Review of an antibody Fv against a Rhodobacterales acylphosphatase

Target, acylphosphatase from Rhodobacterales (possibly one domain of a longer protein): MTRAADPDPFRPAGAVPLLITGSLADDGFLDWIRHRAGVLDLQAEIRRLSPTAIRVTVAGPDPLIWAMEAACSLGPAGVLVEDIAREPRQ
Starting antibody, heavy chain (HC) then light chain (LC): VH: EVQLVESGGGLVQPGGSLRLSCAASGFTFNNDYEHWVRQAPGKGLEWVASIILGKGKISYADSVKGRFTISADTSKNTAYLQMNSLRAEDTAVYYCARTPREQPSSKKPVPEPLELYWGQGTLVTVSS VL: DIQMTQSPSSLSASVGDRVTITCRASQSTSPMIAWYQQKPGKAPKLLIYSGAFLASGVPSRFSGSRSGTDFTLTISSLQPEDFATYYCQQYNGRSMTFGQGTKVEIK

Backbone model:
Amino acid sequence: MTRAADPDPFRPAGAVPLLITGSLADDGFLDWIRHRAGVLDLQAEIRRLSPTAIRVTVAGPDPLIWAMEAACSLGPAGVLVEDIAREPRQ
Amino acid sequence: EVQLVESGGGLVQPGGSLRLSCAASGFTFNNDYEHWVRQAPGKGLEWVASIILGKGKISYADSVKGRFTISADTSKNTAYLQMNSLRAEDTAVYYCARTPREQPSSKKPVPEPLELYWGQGTLVTVSS
Amino acid sequence: DIQMTQSPSSLSASVGDRVTITCRASQSTSPMIAWYQQKPGKAPKLLIYSGAFLASGVPSRFSGSRSGTDFTLTISSLQPEDFATYYCQQYNGRSMTFGQGTKVEIK
């Protein structure tokens, strides 16, 4: 087994939940987030909580998780990201 | 073709004011970041300010907070930098630049994060 | 703002040399780092983004790395087209700053 091409269940060890808030209702934003995580070779589980909040749980090396946070803070056209926070793990 | 054209530079005394403009053409804008970056003669690049066009989120470098104001008029496809209380160390070529934001669900290649598309610059000289 | 202290301010090197340029962040946070190349009279060109990723079309002789608050651009075998000035740039979601630049000159 080489890379994590077969991700563990939706709660892999070391996964970091990110809460993204802002004006996030754009229909394509979830696919955009998934694409960005793929570029960074991160495993990501994405859950829209509301038009203003999305939770992205990412697993991978911490420097790549920081890169994911930076990319999301720029965001695509159609959304305005106002904040990204790491949530406590449960 | 995408073009950014700065204007409004010139000679001004310390303590004076100047307003720079950045006119864009070939852009279908909204939601791009517009930046001002300056370069003192023979020196490196220094970020000054940023605004998200259409949304109004604004950030400033510490060296200019309280003295400079970034703004935009989307109906004119133009961004502005109002510079007040100018100092000799503000002498530089001022560039406007854009960071295009990715289109959602686009199949076309997207710009790299942090990539800047630049204008030609306008010179500001602050001297007694 | 995070200050980025770039070193050296200039260096002389020959084609084929290994060149290393360092930026130090003023804070221990892990800012997002990009590296740019600028030739006289030209706009800067993105080389490395998000710390270590090559921008499209950038040769693999360019690489980025990190140790603590030190960030390094390495050119493994300098080519004639690499004589230019290099800048690091950080972004932390709130602000953007550039390093002071490193001029790479032919020896």

Residues were numbered sequentially along each chain, not by an antibody scheme. Acylphosphatases are small enzymes that hydrolyse acyl phosphates. Structures and outcomes alike were computed, by a model that judged predicted interfaces; nothing was measured.

The site combined helical residues (Trp32, His35, Arg36, Val39 and Leu40, then Asp62, Trp66, Ala67, Glu69, Ala70, Ser73 and Leu74) with a loop from Gly75 to Val79 and a strand from Leu80 to Glu82. Much of it was nonpolar, with charges scattered through it.

In the starting model, CDR-H3 did most of the polar work. The side chain of HC Arg101 hydrogen-bonded to the target backbone at Leu74, Gly75, Pro76 and Val79, while HC Glu102 hydrogen-bonded to Trp32 and formed a salt bridge with Arg36. HC Asn31 and HC Pro104 lay against Ala77, and HC Tyr33 and LC Tyr91 against Leu74. LC Met32 covered Trp66 and Ala70, and LC Phe53 met Leu64.

Each candidate below was compared with the working design of the moment, which at first was the starting antibody.

1. The first candidate carried LC Ser30Asn + LC Tyr91His, in CDR-L1 and CDR-L3. By the model, it was about as likely to bind as the working design, which stayed unchanged. LC Ser30 had made no steady contact, and LC Asn30 gained a hydrogen bond to target Ser73. LC Tyr91 had rested on Leu74, which LC His91 only grazed. The smaller, more polar ring probably covered Leu74 less well, so a gain and a loss may have offset each other.

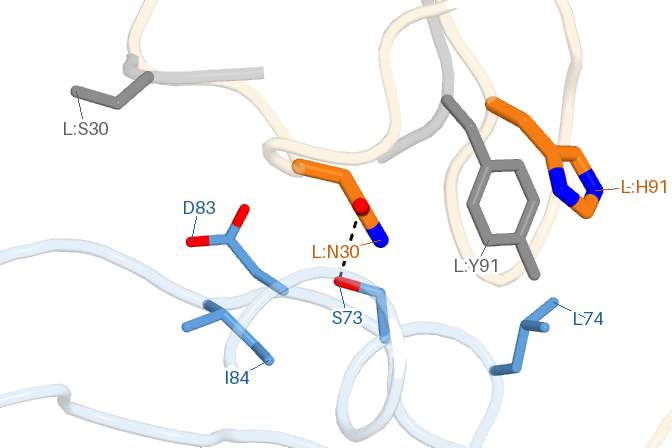
LC Ser30Asn + LC Tyr91His, with the old side chains in gray, the new ones in orange and target residues Ser73, Leu74, Asp83 and Ile84 in blue. Dashes in these pictures mark polar contacts in a single prediction; the discussion ignores those that don't recur across predictions.

2. Next came HC Tyr33Phe in CDR-H1 + HC Pro113Leu in CDR-H3. The calculation neither favored nor disfavored the pair, and the working design was kept. Both HC Tyr33 and HC Phe33 lay against target Leu74, while position 113 touched nothing steadily before or after. The aromatic ring, common to both residues, probably supplied most of the contact here.

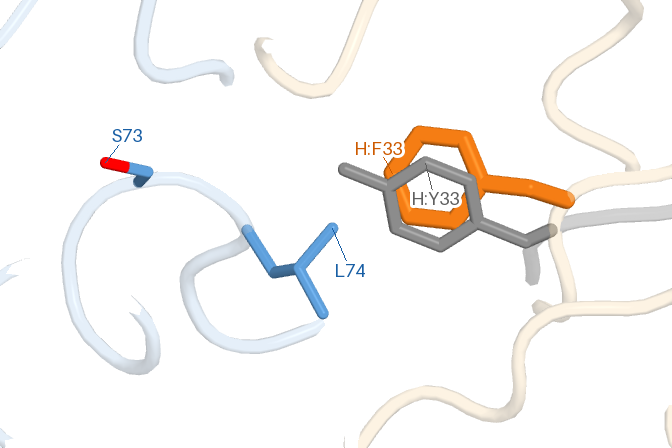
HC Tyr33Phe beside target residues Ser73 and Leu74.

3. HC Ile52Val in CDR-H2 was joined to LC Phe53Ile in CDR-L2. The candidate was expected to leave affinity about where it was, and it was not carried forward. HC Ile52 had made only slight contact with target Leu80, and HC Val52 did the same. LC Phe53 had sat on Leu64; the smaller LC Ile53 no longer reached the target steadily. That contact therefore seemed to add little, at least in this pairing.

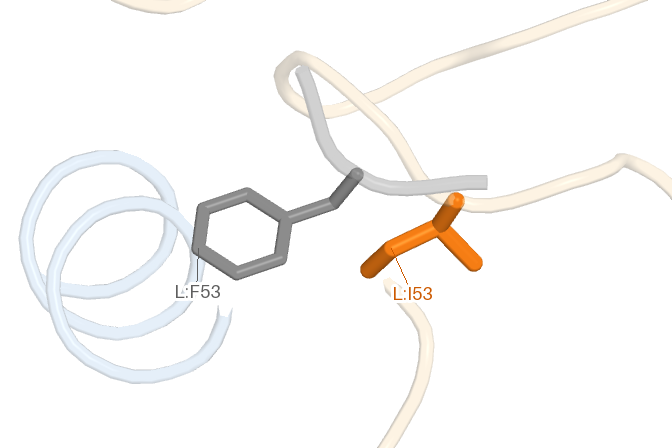
LC Phe53Ile, with no target residue close enough to be drawn.

4. Two CDR-L2 substitutions followed, LC Ser50Trp + LC Phe53Lys. This candidate was less likely to bind, by the model, and the working design stood. LC Ser50 had only brushed target Ala67, and LC Phe53 had covered Leu64. The model could not place the candidate with confidence, so its new contacts cannot be read. A lysine's charge probably suited the nonpolar Leu64 poorly, but the bulky tryptophan changed at the same time and neither effect was isolated.

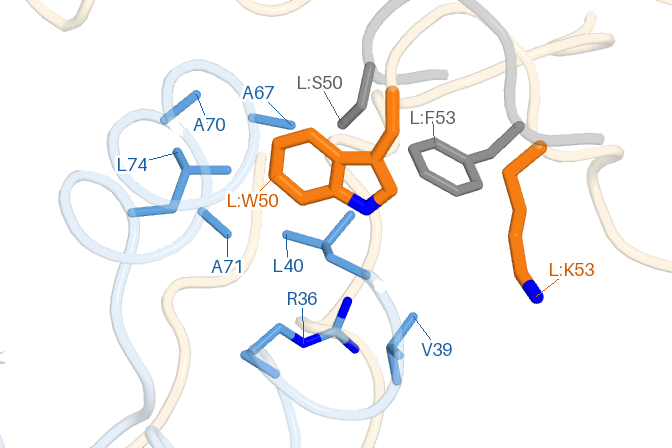
LC Ser50Trp + LC Phe53Lys near target residues Arg36, Val39, Leu40, Ala67, Ala70, Ala71 and Leu74.

5. HC Asn31Ser in CDR-H1 + LC Ser30Ile in CDR-L1 made up the next candidate. Affinity was expected to be neither enhanced nor reduced, so nothing was carried forward. HC Asn31 had rested on target Ala77, and the shorter HC Ser31 made only a glancing contact. LC Ile30, like LC Ser30, found no steady partner, though neighboring LC Pro31 now lay against Ser73. That new contact may have made up for the weaker one at Ala77.

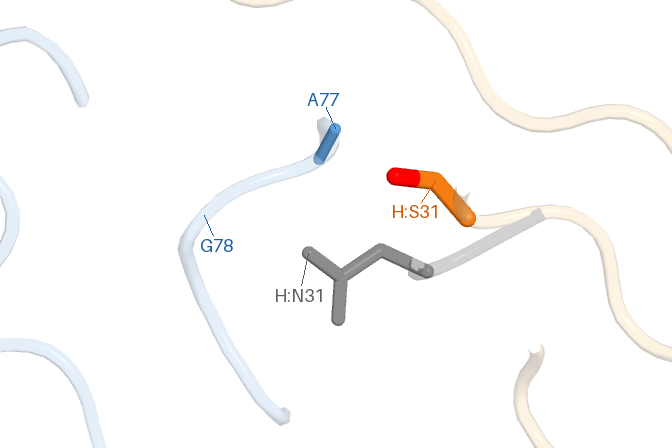
HC Asn31Ser beside target residues Ala77 and Gly78.

6. In CDR-H2, HC Lys55Phe was combined with HC Lys57Arg. The calculation favored this candidate, and it became the working design. Neither lysine had touched the target steadily. HC Phe55 covered Gly78, Val79 and Leu80, while HC Arg57 lay along Leu80 and formed a salt bridge with Glu82. An aromatic ring on a nonpolar strip and a positive charge facing a negative one are both plausible reasons, though the two changes were never separated.

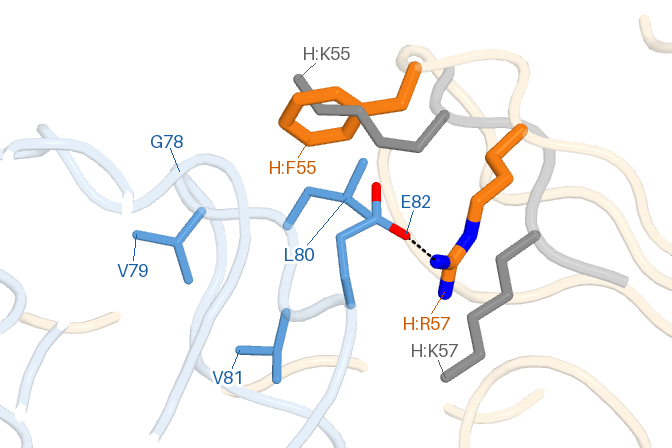
HC Lys55Phe + HC Lys57Arg near target residues Gly78, Val79, Leu80, Val81 and Glu82.

7. HC Ile52Val returned on the new background, now with LC Gly51Leu in CDR-L2. By the model, binding was no more and no less likely, and the working design did not change. HC Val52 settled on target Leu80, which HC Ile52 had only brushed. LC Leu51 covered Trp66, where LC Gly51 had made slight contact, and the backbone of HC Lys108 gained a hydrogen bond to Arg36. The contacts do not explain why these additions brought no predicted benefit.

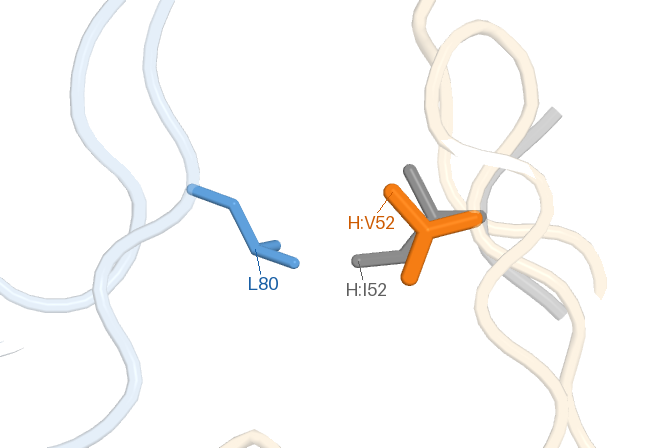
HC Ile52Val beside target residue Leu80.

8. Two CDR-L1 substitutions, LC Pro31Met + LC Ile33Ala, were tried together. The calculation showed no clear preference, and the working design was retained. LC Pro31 had rested on target Glu69; LC Met31 made only light contact with Glu69 and Ser73. Position 33 had no steady contact with either residue, and neighboring LC Met32 lost its hold on Ser73. These modest losses did not register as a predicted cost.

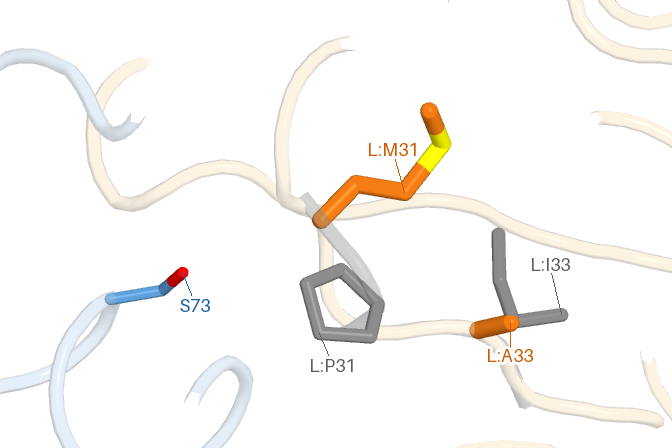
LC Pro31Met + LC Ile33Ala beside target residue Ser73.

9. LC Met32Asn in CDR-L1 + LC Arg94Phe in CDR-L3 came next. This candidate was far more likely to bind, by the model, and became the working design. LC Met32 had covered target Ala70, Ser73 and Leu74; LC Asn32 kept Ala70 and Leu74. The side chain of LC Arg94 had hydrogen-bonded to the backbone of Glu82, whereas LC Phe94 lay against Leu80 and Glu82. Elsewhere, HC Ile52 reached Leu80, LC Pro31 reached Ile84 and LC Arg66 formed a salt bridge with Glu69, while HC Thr99 left Leu74. The phenylalanine probably suited nonpolar Leu80, but the credit cannot be divided between the two substitutions.

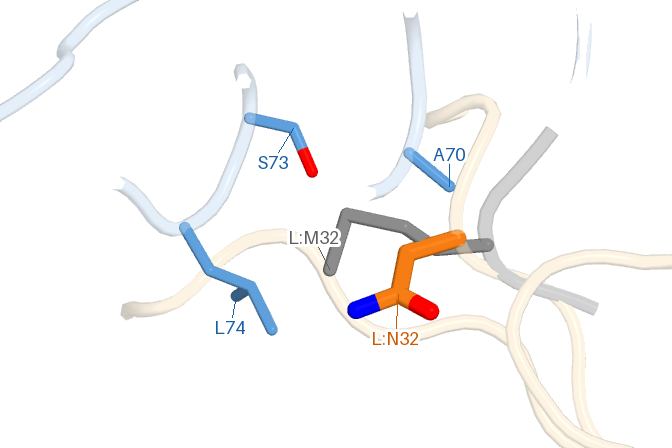
LC Met32Asn beside target residues Ala70, Ser73 and Leu74.

10. HC Asn31Tyr in CDR-H1 was paired with LC Gly51Ser in CDR-L2. The candidate was strongly disfavored by the calculation and was dropped. HC Tyr31 covered target Ala77 and Gly78, more than HC Asn31 had, and LC Ser51 grazed Trp66 just as LC Gly51 did. The losses came at LC Pro31, which gave up its backbone hydrogen bond to Trp66 and its contacts with Ala70 and Ile84. They may account for part of the drop, but which substitution caused them is unknown.

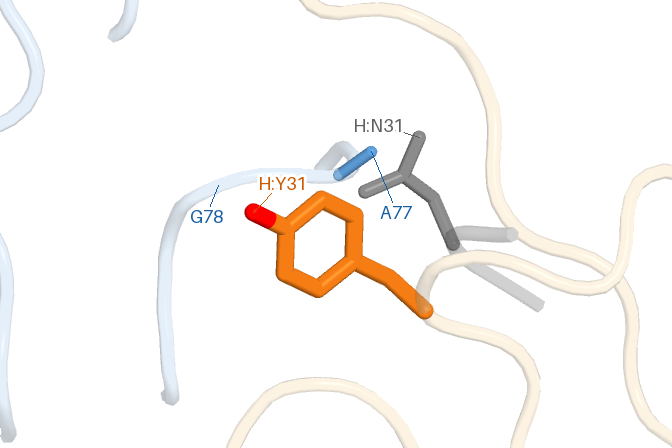
HC Asn31Tyr beside target residues Ala77 and Gly78.

11. The next candidate joined HC Leu53Pro in CDR-H2 to LC Asn32Leu in CDR-L1. It was expected to reduce affinity, and the working design remained. HC position 53 made no steady contact in either form. LC Asn32 had rested on target Ala70 and Leu74; LC Leu32 met Ala70 and Ser73 instead, and the salt bridge from LC Arg66 to Glu69 disappeared. Losing that charge pair is a plausible reason, though the proline may also have played a part.

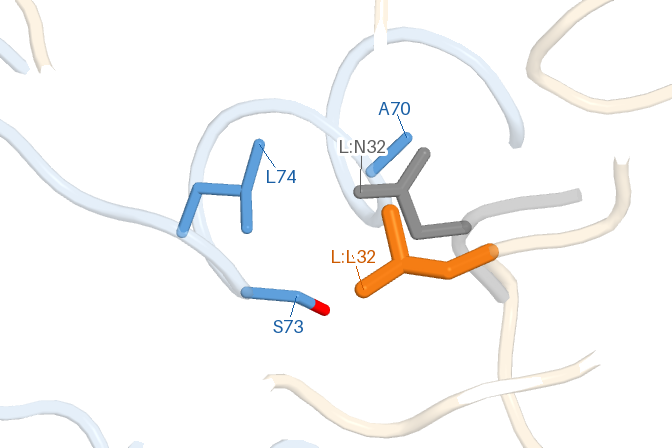
LC Asn32Leu beside target residues Ala70, Ser73 and Leu74.

12. HC Asn31Tyr appeared again, this time with HC Val110Thr in CDR-H3. This candidate was more likely to bind, by the model, and was carried forward as the working design. HC Tyr31 lay against target Ala77, as HC Asn31 had. HC Val110 had made no steady contact, and HC Thr110 lightly touched Arg36 and Val39. HC Ile52 lost Leu80 and HC Leu114 lost Leu74, so the contacts do not clearly account for the gain. The result did suggest that tyrosine at 31 was not damaging in every combination.

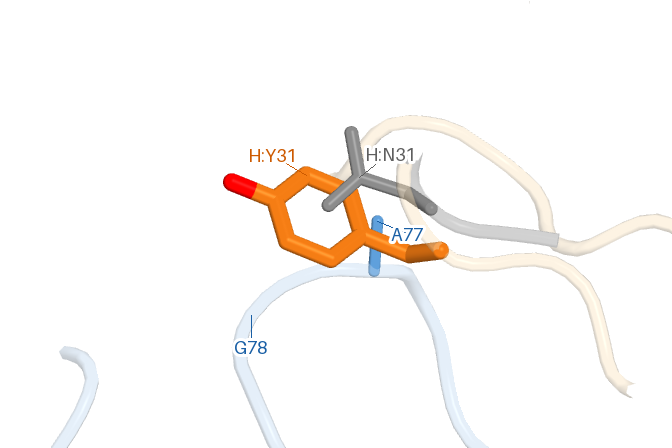
HC Asn31Tyr beside target residues Ala77 and Gly78, on the background of this candidate.

13. HC Ser106Gln in CDR-H3 + LC Ala52Met in CDR-L2 followed. Predicted affinity was essentially unchanged, and the working design was kept. HC Ser106 had brushed target His35, and HC Gln106 made no steady contact. LC Met52 covered Trp66, as LC Ala52 had. HC Thr99 regained Leu74 and HC Lys107 reached His35, without any predicted benefit. The larger LC side chain seemed to be tolerated rather than needed.

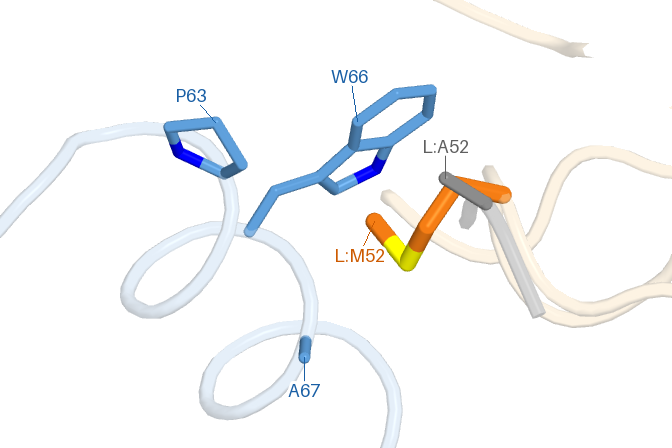
LC Ala52Met beside target residues Pro63, Trp66 and Ala67.

14. HC Pro111Ile in CDR-H3 was tried with LC Ala52Thr in CDR-L2. The calculation disfavored this candidate, and the working design stayed. The backbone of HC Pro111 had hydrogen-bonded to target Arg36, and its side chain had covered Val39 and Leu40; HC Ile111 only skimmed all three. LC Thr52 still lay against Trp66, and HC Ile52 recovered Leu80. The weakened contacts at 111 are the likelier reason, since position 52 kept its partner.

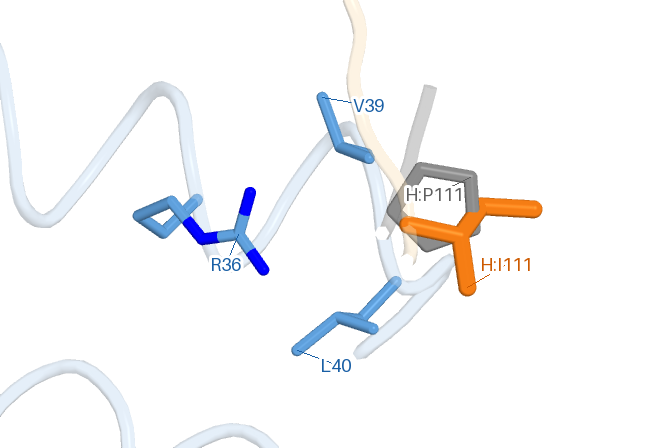
HC Pro111Ile beside target residues Arg36, Val39 and Leu40.

15. HC Pro104Gly in CDR-H3 was combined with LC Phe53Glu in CDR-L2. By the model, this candidate was less likely to bind, and it was not adopted. HC Pro104 had rested on target Ala77; HC Gly104 made only slight contact with Trp32. LC Phe53, which in this working design lay against Ala67, gave way to LC Glu53, which hardly reached it. HC Ile52 gained Leu80, evidently without compensating. Both substitutions removed nonpolar surface, a probable reason for the result, but their shares are unknown.

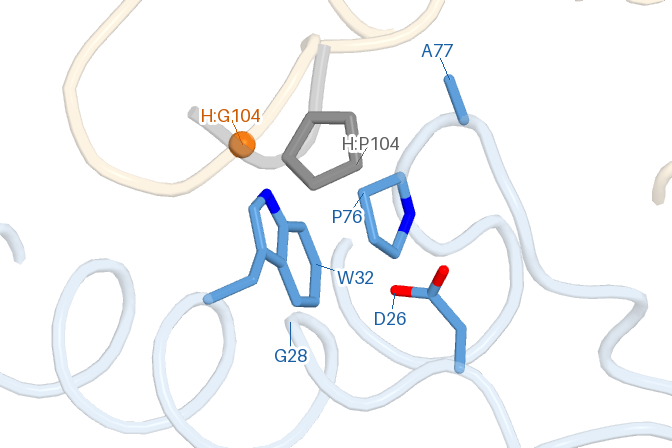
HC Pro104Gly near target residues Asp26, Gly28, Trp32, Pro76 and Ala77.

The overall best was therefore the candidate with HC Asn31Tyr + HC Val110Thr, built on the two earlier advances. It was far more likely to bind than the starting antibody, by the model, and its interface was predicted with confidence.

Final design, HC then LC: VH: EVQLVESGGGLVQPGGSLRLSCAASGFTFNYDYEHWVRQAPGKGLEWVASIILGFGRISYADSVKGRFTISADTSKNTAYLQMNSLRAEDTAVYYCARTPREQPSSKKPTPEPLELYWGQGTLVTVSS VL: DIQMTQSPSSLSASVGDRVTITCRASQSTSPNIAWYQQKPGKAPKLLIYSGAFLASGVPSRFSGSRSGTDFTLTISSLQPEDFATYYCQQYNGFSMTFGQGTKVEIK

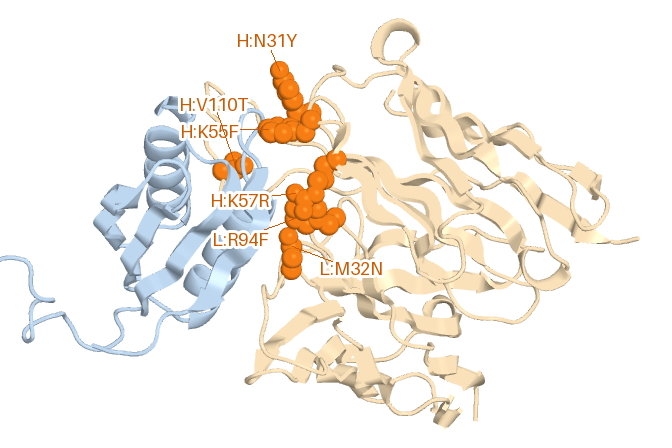
The whole final complex, with the target in pale blue, the binder in pale orange and the side chains that differ from the start as orange spheres.

The predictions favored a binder that matched nonpolar surface with nonpolar or aromatic side chains and placed charges opposite their partners. On HC, that meant an aromatic residue at 33 against Leu74, phenylalanine at 55 over Gly78 to Leu80, and arginine at 57 facing Glu82. HC Arg101 and HC Glu102 were never varied, but they anchored the loop backbone and Arg36 in the final model and are sensible to keep. Proline was favored at HC 104 and 111, with some doubt because each was tested alongside another change. Tyrosine at HC 31 belonged to the best design, yet also to the most strongly disfavored candidate, so its value depended on its companions or remains unclear.

On LC, the predictions favored phenylalanine at 94 against Leu80 and asparagine at 32, which in the final model hydrogen-bonded to Ala70 and Ser73; neither was tested alone. LC Arg66 paired with Asp62 and Glu69, although it also sat near the like-charged Arg86. Position 52 needed only a side chain that kept contact with Trp66, and threonine there remains uncertain. At LC 53 a nonpolar residue was the safer choice: isoleucine cost nothing in its pairing, whereas both candidates with a charged residue there were disfavored. The predictions also gave reason to avoid leucine at LC 32 and to treat serine at LC 51 with caution. Extra contacts alone were a poor guide, since several candidates gained them without any predicted improvement.